The target is a STAS domain-containing protein from an unclassified member of the Armatimonadota.

Target sequence: MSRQGDSCFEIRLRNAEGIPIVQVVGNMTRAALKTVRLILERLASAGHYHVVLNIERVHNINWKLLTGLAGAVRSIRQHYGVVDLVPSRENVQELLQADRIGRLFRISLSERHAISRIKKLPRPPDKVSDTSARLK

Starting nanobody, numbered sequentially along the chain: QVQLVESGGGLVQAGGSLRLSCAASGSTFSDYLMGWYRQAPGKQRDFLAVISSEGGIYYADSVKGRFTISRDNAKNTAYLQMNSLKVEDTAVYYCAALADGSVSRNYWGQGTQVTVSS

Co-folded model of the target and the binder:
């Protein structure tokens, strides 16, 4: 259950104004990435296609590991959704120079900005996929 | 889609100031993060600053406190005020409109030369 504390992470799933927020705190390890991937997949399966991935409290991120989310992010984008990435201040410069990250995620400079931008998008369809896909 | 035109570059003495402008035309300016980058000969492009449509700002450590980014959404223009310029700031400066996270959908200006003499 509890682990020895050399590479710890915490995943917090929150809701802000109807928008799912997946927050990672600590280190973005391969285990953390796998957990985020599974959460994104479950959110997509439940019809949540506008999601904030908040990594503001992640230290020294390996941006190459974030490409491991490509499948889950692509699934969301196929439903005309977005995963809006909110980087830590320590990592913003590296992520803004890492073109692969810009291909996967929309990037917002704060969680508040991410929420504001999502609220301006067309409301995602409920789980009526065939009909809803045409409405977009 | 979006076209970007930088202006305001030139030759300036060390310790001096310049203000760069980036005028955007085409698509809706307010949809983009606006960024400034620079590239010196033989070096990789360096990130300098970015500003969101809602005013969130981030600076690279190398220019924090000396450079100020701003935008005027009504005029479709972004600015970079550069103070206390140093010889190492000599580079071609690029404006970028950074859309929905796709590099292929990011737009770049042609660049404007800034030369800082000692």
């Amino acid at each position: 259950m509890s682990r020895q504390g050399d590479s710890c992470f915490e995943i917090r799933l929150r809701n802000a104004e109807g928008i799912p927020i997946v927050q990672v705190v600590g280190n973005m390890t391969r285990a953390a990435l796998k957990t985020v991937r599974l959460i994104l997949e479950r959110l997509a399966s439940a019809g949540h296609y506008h999601v904030v991935l908040n990594i503001e409290r992640v230290h020294n991120i390996n941006w190459k590991l974030l490409t491991g989310l490509a499948g889950a992010v692509r699934s969301i984008r196929q439903h005309y959704g977005v995963v809006d990435l909110v980087p830590s201040r320590e990592n913003v410069q590296e992520l803004l120079q890492a073109d692969r990250i810009g291909r996967l995620f929309r990037i917002s400079l704060s969680e508040r900005h991410a929420i504001s931008r999502i609220k301006k998008l067309p409301r995602p369809p409920d789980k009526v996929s065939d009909t809803s896909a045409r409405l977009k | 889609q979006v076209q970007l035109v930088e202006s305001g570059g030139g030759l300036v003495q060390a310790g001096g100031s310049l203000r760069l402008s980036c005028a955007a035309s085409g698509s809706t300016f307010s949809d983009y993060l606006m960024g400034w980058y620079r590239q010196a000969p033989g070096k990789q492009r360096d990130f300098l600053a970015v500003i969101s449509s809602e005013g969130g700002i981030y600076y690279a450590d190398s220019v924090k406190g000396r450079f100020t980014i701003s935008r005027d959404n009504a005029k479709n223009t972004a600015y970079l005020q550069m103070n206390s310029l140093k010889v190492e700031d000599t580079a071609v400066y690029y404006c970028a409109a950074l859309a929905d996270g796709s590099v292929s959908r990011n737009y770049w200006g042609q660049g404007t030369q800034v030369t800082v003499s000692s």

All structures and binding outcomes described here are computational predictions, and none has been measured.

The first design applies G56H+D100Y to the nanobody's CDR2 and CDR3. The starting sequence, which is the initial working design, cannot be placed reliably on the target, so the old residues' contacts are unknown. Versus this sequence, the variant is predicted to be the weaker binder and is dropped. Its own placement is also uncertain, leaving the result unexplained.

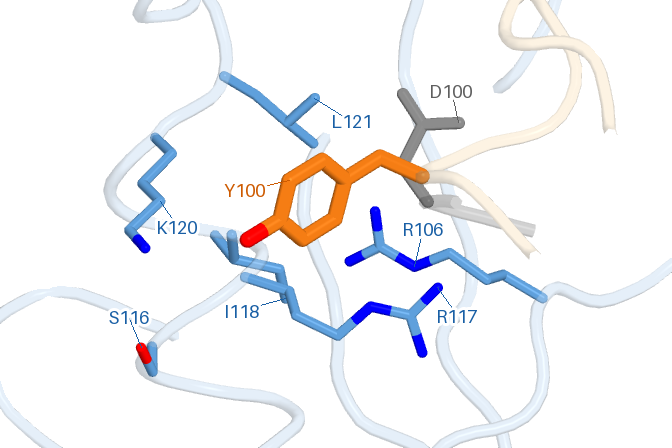
D100Y near target R106, R117 and K120, with the old binder laid onto the new pose, the old side chain in gray, the new in orange and target residues in blue. Here and below, any dashes link polar atoms that lie close in one sampled model; only those that persist from model to model count as bonds in the text.

Y58L changes a CDR2 tyrosine whose contacts are likewise unknown. Predicted binding improves, and this becomes the working design. The complex now has a defined pose, with L58 resting against target V92 and L109. Leucine plausibly suits this aliphatic patch better than a larger ring bearing a hydroxyl.

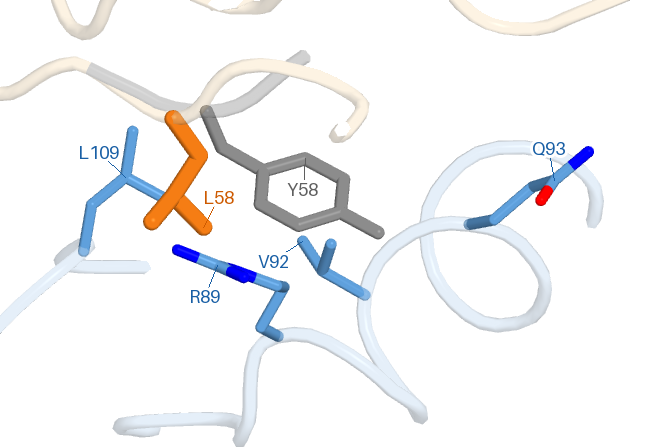
Y58L beside target R89, V92, Q93 and L109.

In CDR3, A99Y+R105K replaces an alanine packed against target G102 and R103 and an arginine that grazes target D99 and R103. As modelled, the pair is a large loss for binding and is discarded. No reliable pose remains. Tyrosine may be too bulky for the alanine's place, but either change could be responsible.

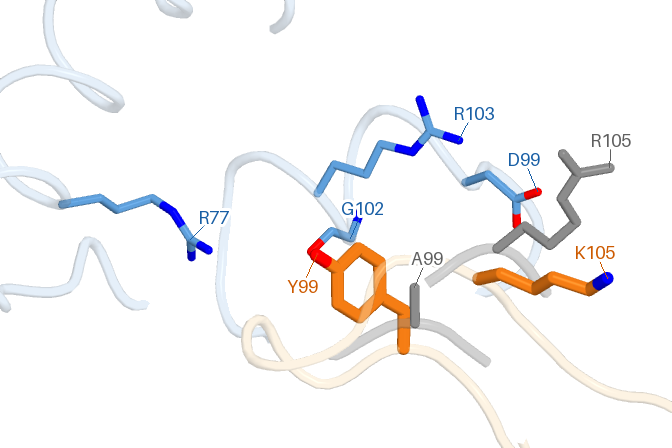
A99Y+R105K with target R77, D99, G102 and R103.

N106Q lengthens a CDR3 asparagine that hydrogen-bonds to the backbone of target L96 and lies against target D99, to which its own backbone also bonds. Versus the working design, the variant is expected to be much the weaker binder and is not kept. Its pose is unresolved. Because glutamine retains the amide, the position probably depends on that group's exact reach.

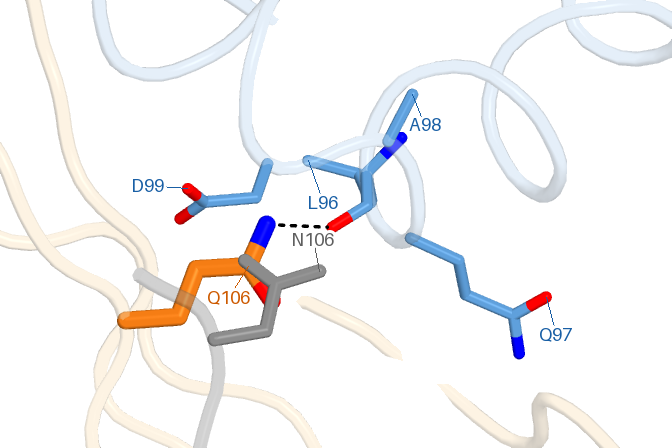
N106Q alongside target L96, Q97, A98 and D99.

L33V shortens a CDR1 leucine in contact with target I107. Computed binding deteriorates, so leucine stays. The variant has no dependable placement, and valine may be too short to maintain the hydrophobic contact.

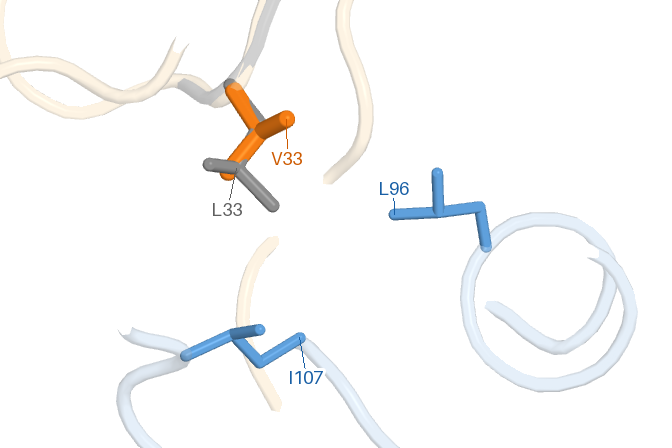
L33V laid onto the earlier pose, near target L96 and I107.

G101M adds a side chain to a CDR3 glycine whose backbone hydrogen-bonds to target R77 and to the backbones of target G102 and F105. In the prediction, the change makes little difference to binding, and glycine is retained. M101 keeps the backbone-to-backbone bonds and packs against target R77, V82 and R106, while the backbone of binder S104 gains a bond to target R103. The hydrogen bond to target R77 disappears, perhaps offsetting these additions.

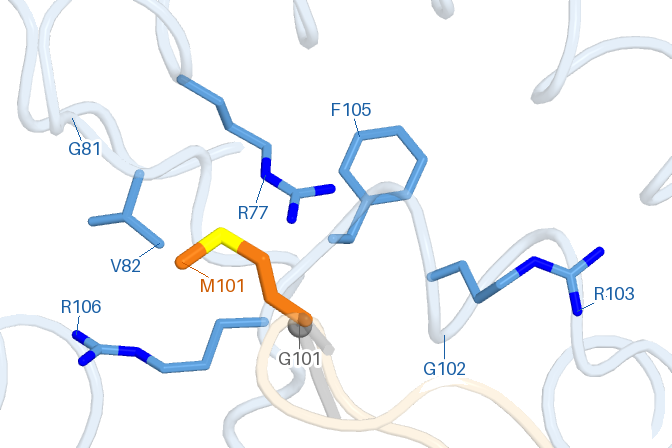
G101M among target R77, V82, G102, F105 and R106.

L58Y+S102D restores tyrosine where leucine meets target V92 and L109, and places an acid at a CDR3 serine only marginally in contact with target G102 and R103. Versus the working design, this variant is predicted to bind far more weakly and is set aside. The pose becomes uncertain again, consistent with the earlier preference for leucine, although the aspartate may contribute.

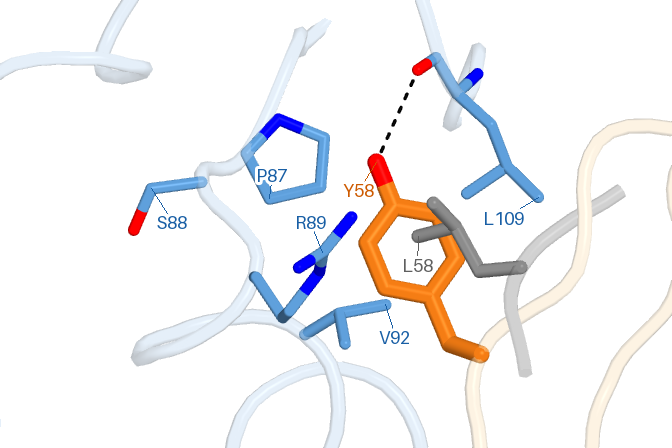
L58Y near target R89, V92 and L109.

R105N changes only the CDR3 arginine that brushes target D99 and R103. Predicted binding deteriorates sharply, and arginine stays. No trustworthy pose emerges. The old residue's slight contacts do not explain so large an effect, though its charge or its influence on loop shape might.

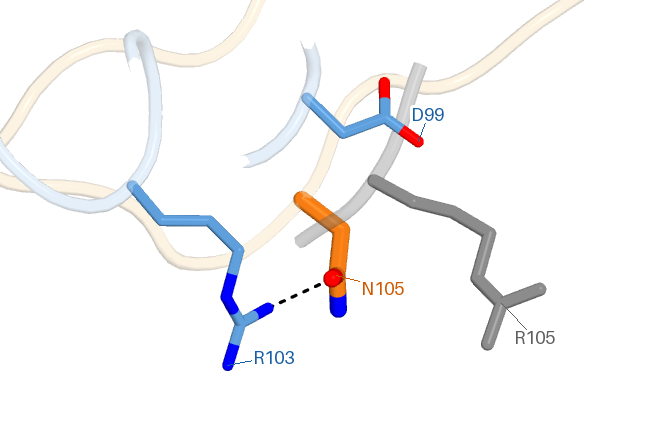
R105N beside target D99 and R103.

L98F+V103W introduces aromatic rings into CDR3, at a leucine packed against target L96 and a valine skimming target R77 and R103. As modelled, the pair is a large gain for binding, and both changes enter the working design. F98 still meets target L96, whereas W103 only grazes target R77. The backbones of binder S102 and S104 gain hydrogen bonds to target G102 and R103 respectively, while binder V50 loses contact with target L96. The larger residues may settle the loop into a better bonding geometry, but neither can be credited alone.

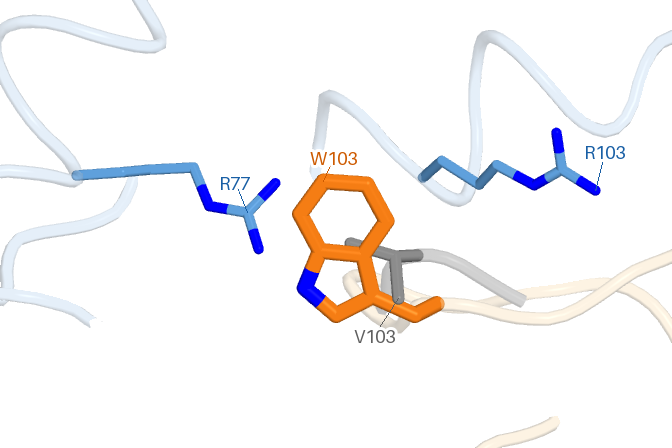
V103W with target R77 and R103.

I51L+N106M alters a CDR2 isoleucine at the fringe of target L109, together with the asparagine that bonds to the backbone of target L96 and rests on target D99. Versus the working design, the variant is computed to be a far weaker binder and is dropped. It cannot be placed with confidence. Methionine lacks the amide, so the result agrees with N106Q, although the share due to I51L is unknown.

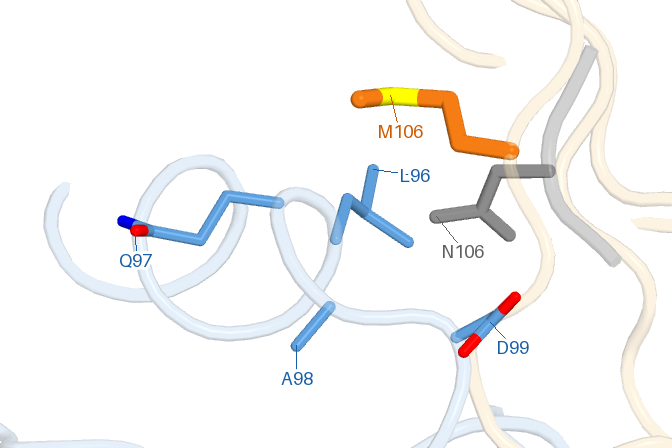
N106M laid onto the earlier pose, beside target L96, Q97 and D99.

A99G removes the methyl group of the CDR3 alanine lying against target G102. Modelled binding declines, and alanine is kept. G99 scarcely reaches that residue, the newly gained bonds of binder S102 and S104 vanish, and binder L33 leaves target I107. New contacts from binder V50, D100 and N106 to target L96, R106 and D99, respectively, apparently do not compensate. Glycine may both reduce packing and loosen the loop.

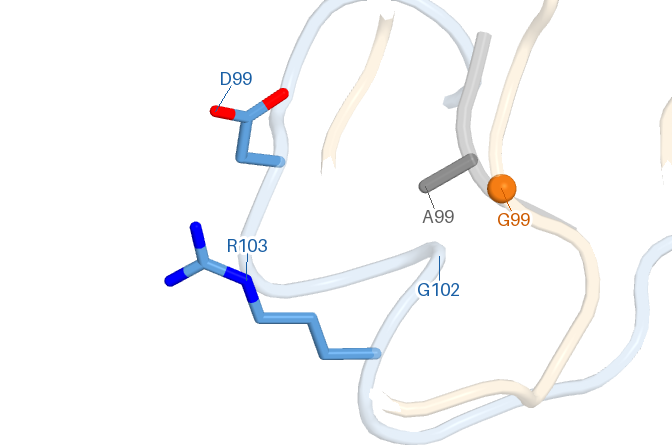
A99G near target D99, G102 and R103.

I57T+S104T places threonine at a CDR2 position lightly touching target L109 and at the CDR3 serine whose backbone bonds to target R103. By the prediction, this is a gain for binding, and both changes are carried forward. The threonines keep their predecessors' contacts, but other binder residues shift: L33 moves from target I107 to L96, L58 moves from target L109 to R89, and F98 adds target Q97. The benefit may therefore be an indirect adjustment of fit, attributable to either change or both.

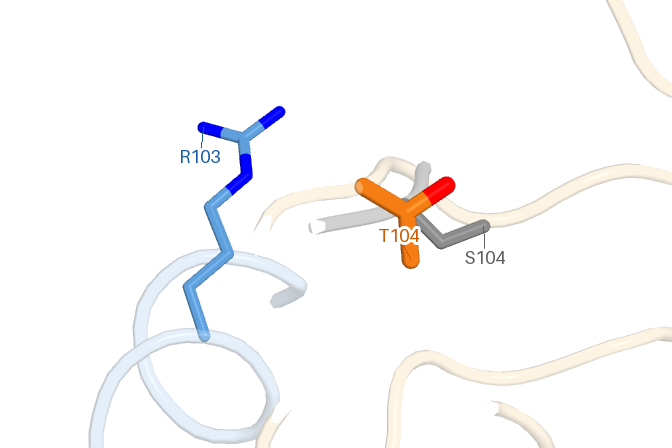
S104T beside target R103.

G56L enlarges a CDR2 glycine that only just reaches target L109 and H113. Versus the working design, the variant is predicted to be much the weaker binder and is discarded. L56 packs against both residues, and binder E54 gains packing and a hydrogen bond with target H113. Meanwhile, binder framework residue Y37 exchanges its bond and packing with target Q93 for contact with target Q97. These contacts do not readily explain the size of the loss; leucine may strain the CDR2 turn.

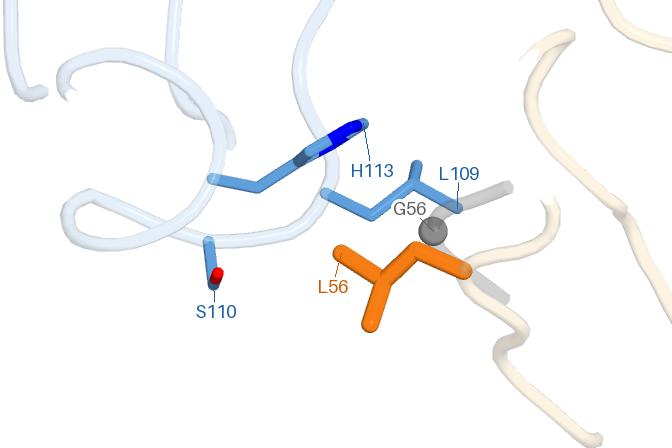
G56L with target L109, S110 and H113.

F98W+R105G enlarges the CDR3 ring lying against target L96 and Q97 and removes the arginine side chain near target D99 and R103. Predicted binding falls steeply, and neither change is kept. The pose is undetermined. Every variant lacking binder R105 has fared poorly, which casts suspicion on its removal, but tryptophan could also crowd the interface.

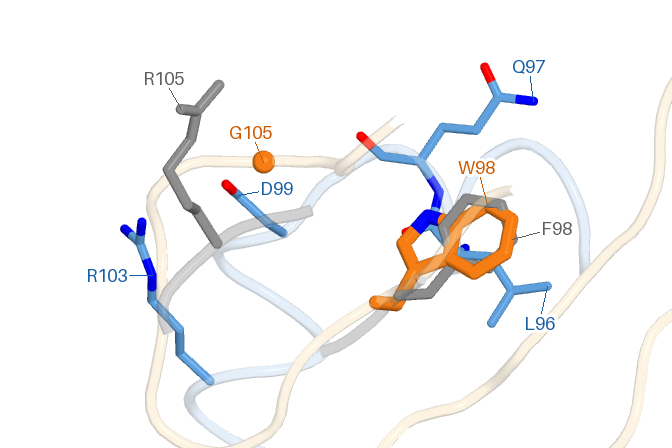
F98W+R105G laid onto the earlier pose, with target L96, Q97, D99 and R103.

L58D puts a carboxylate where the CDR2 leucine packs against target R89 and V92. As computed, this is a large loss for binding, so leucine remains. No reliable complex results despite the nearby target arginine. Together with the tyrosine variants, this suggests that the site favors moderately sized nonpolar packing over charge pairing.

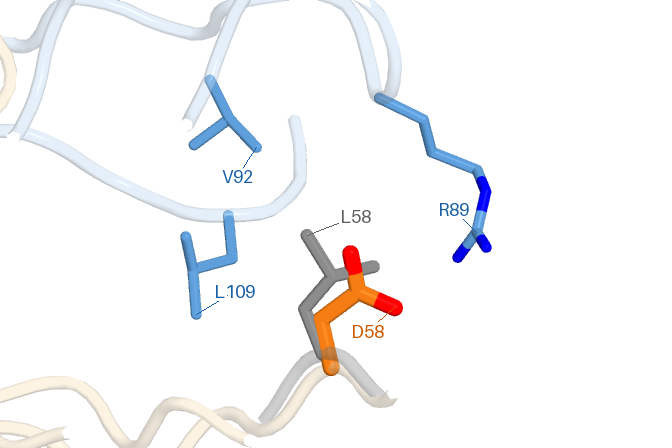
L58D laid onto the earlier pose, near target R89, V92 and L109.

S53N+G101R changes a CDR2 serine at the edge of target R117 and the CDR3 glycine whose backbone bonds to target R77, G102 and F105. Versus the working design, the variant is expected to bind far more weakly and is dropped. Its placement is uncertain. Since methionine was tolerated at binder position 101, repulsion from target R77 and R106 seems likelier than bulk alone, though S53N cannot be excluded.

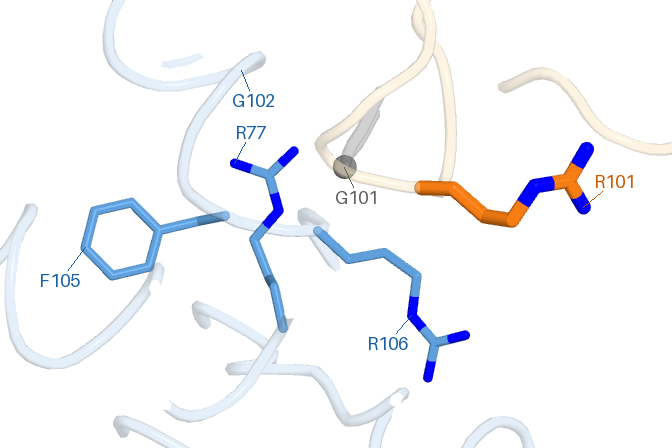
G101R among target R77, G102, F105 and R106.

G56P substitutes proline for the CDR2 glycine that skims target L109 and H113. Predicted binding improves, and the change joins the working design. P56 packs against target H113, while binder F47 and S52 gain contacts with target V92 and L109 respectively. Binder L33 returns from target L96 to I107, and binder Y37 loses its bond and packing with target Q93. Leucine also reached target H113 and cost the Q93 contacts, so proline's advantage probably lies in its compact shape or its restraint of the turn.

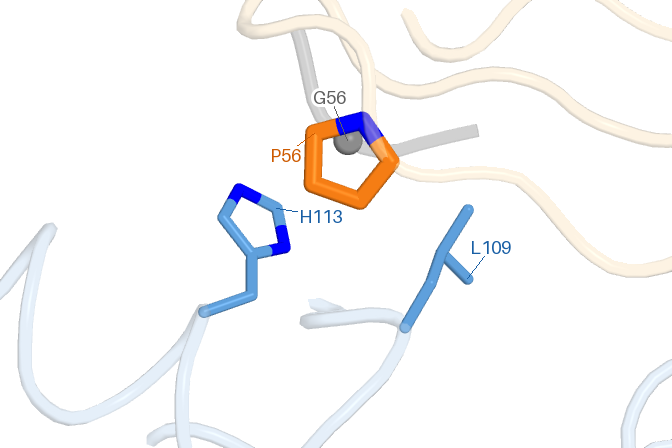
G56P beside target L109 and H113.

W103Y exchanges aromatic residues at a CDR3 position that now only grazes target R103. As modelled, the change is essentially neutral for binding, and tryptophan stays. Y103 packs more fully against target R103, suggesting that either ring serves and that this contact is not decisive.

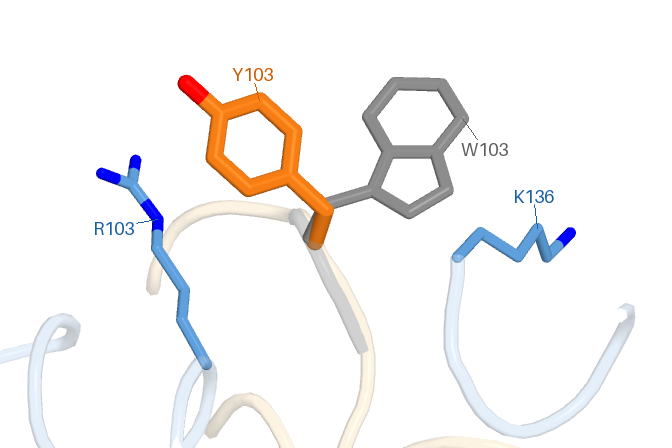
W103Y with target R103 and K136.

The best design overall carries G56P+I57T+Y58L+L98F+V103W+S104T. It has a confidently modelled interface and is predicted to bind far better than the starting nanobody.

Final sequence: QVQLVESGGGLVQAGGSLRLSCAASGSTFSDYLMGWYRQAPGKQRDFLAVISSEGPTLYADSVKGRFTISRDNAKNTAYLQMNSLKVEDTAVYYCAAFADGSWTRNYWGQGTQVTVSS

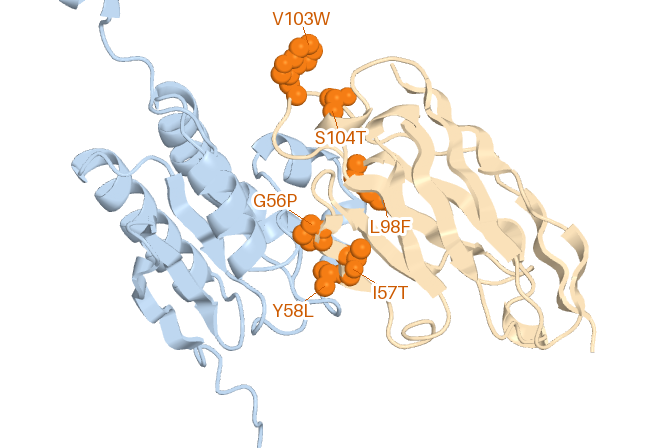
The final complex, with the target in pale blue, the binder in pale orange and the side chains that differ from the start as orange spheres.

Against this target, the predictions favor a binder that covers the hydrophobic surface formed by target V92, L96, I107 and L109. Binder L33, F47, V50, L58 and F98 supply most of that cover, with leucine preferred to valine at position 33 and to tyrosine or aspartate at 58. Nearby, proline at binder position 56 meets target H113. Binder E54 and D100 form salt bridges with target R117, although neither acid was tested alone.

The predictions also favor a CDR3 that hydrogen-bonds through its backbone, at G101, S102 and T104, to target R77, G102, R103 and F105. This loop does best with a small alanine at 99, arginine at 105, and asparagine at 106 to reach the backbone of target L96. Aromatic residues at 98 and 103 are favored as a pair, as are threonines at 57 and 104, while 101 accepts methionine and 103 accepts tyrosine. The changes to avoid in the binder are leucine at 56, glycine at 99 and replacement of R105 or N106, along with, less certainly, tyrosine at 99, tryptophan at 98 and arginine at 101. Added contacts alone do not ensure better predicted binding, which appears to depend as much on preserving the shape of the loops.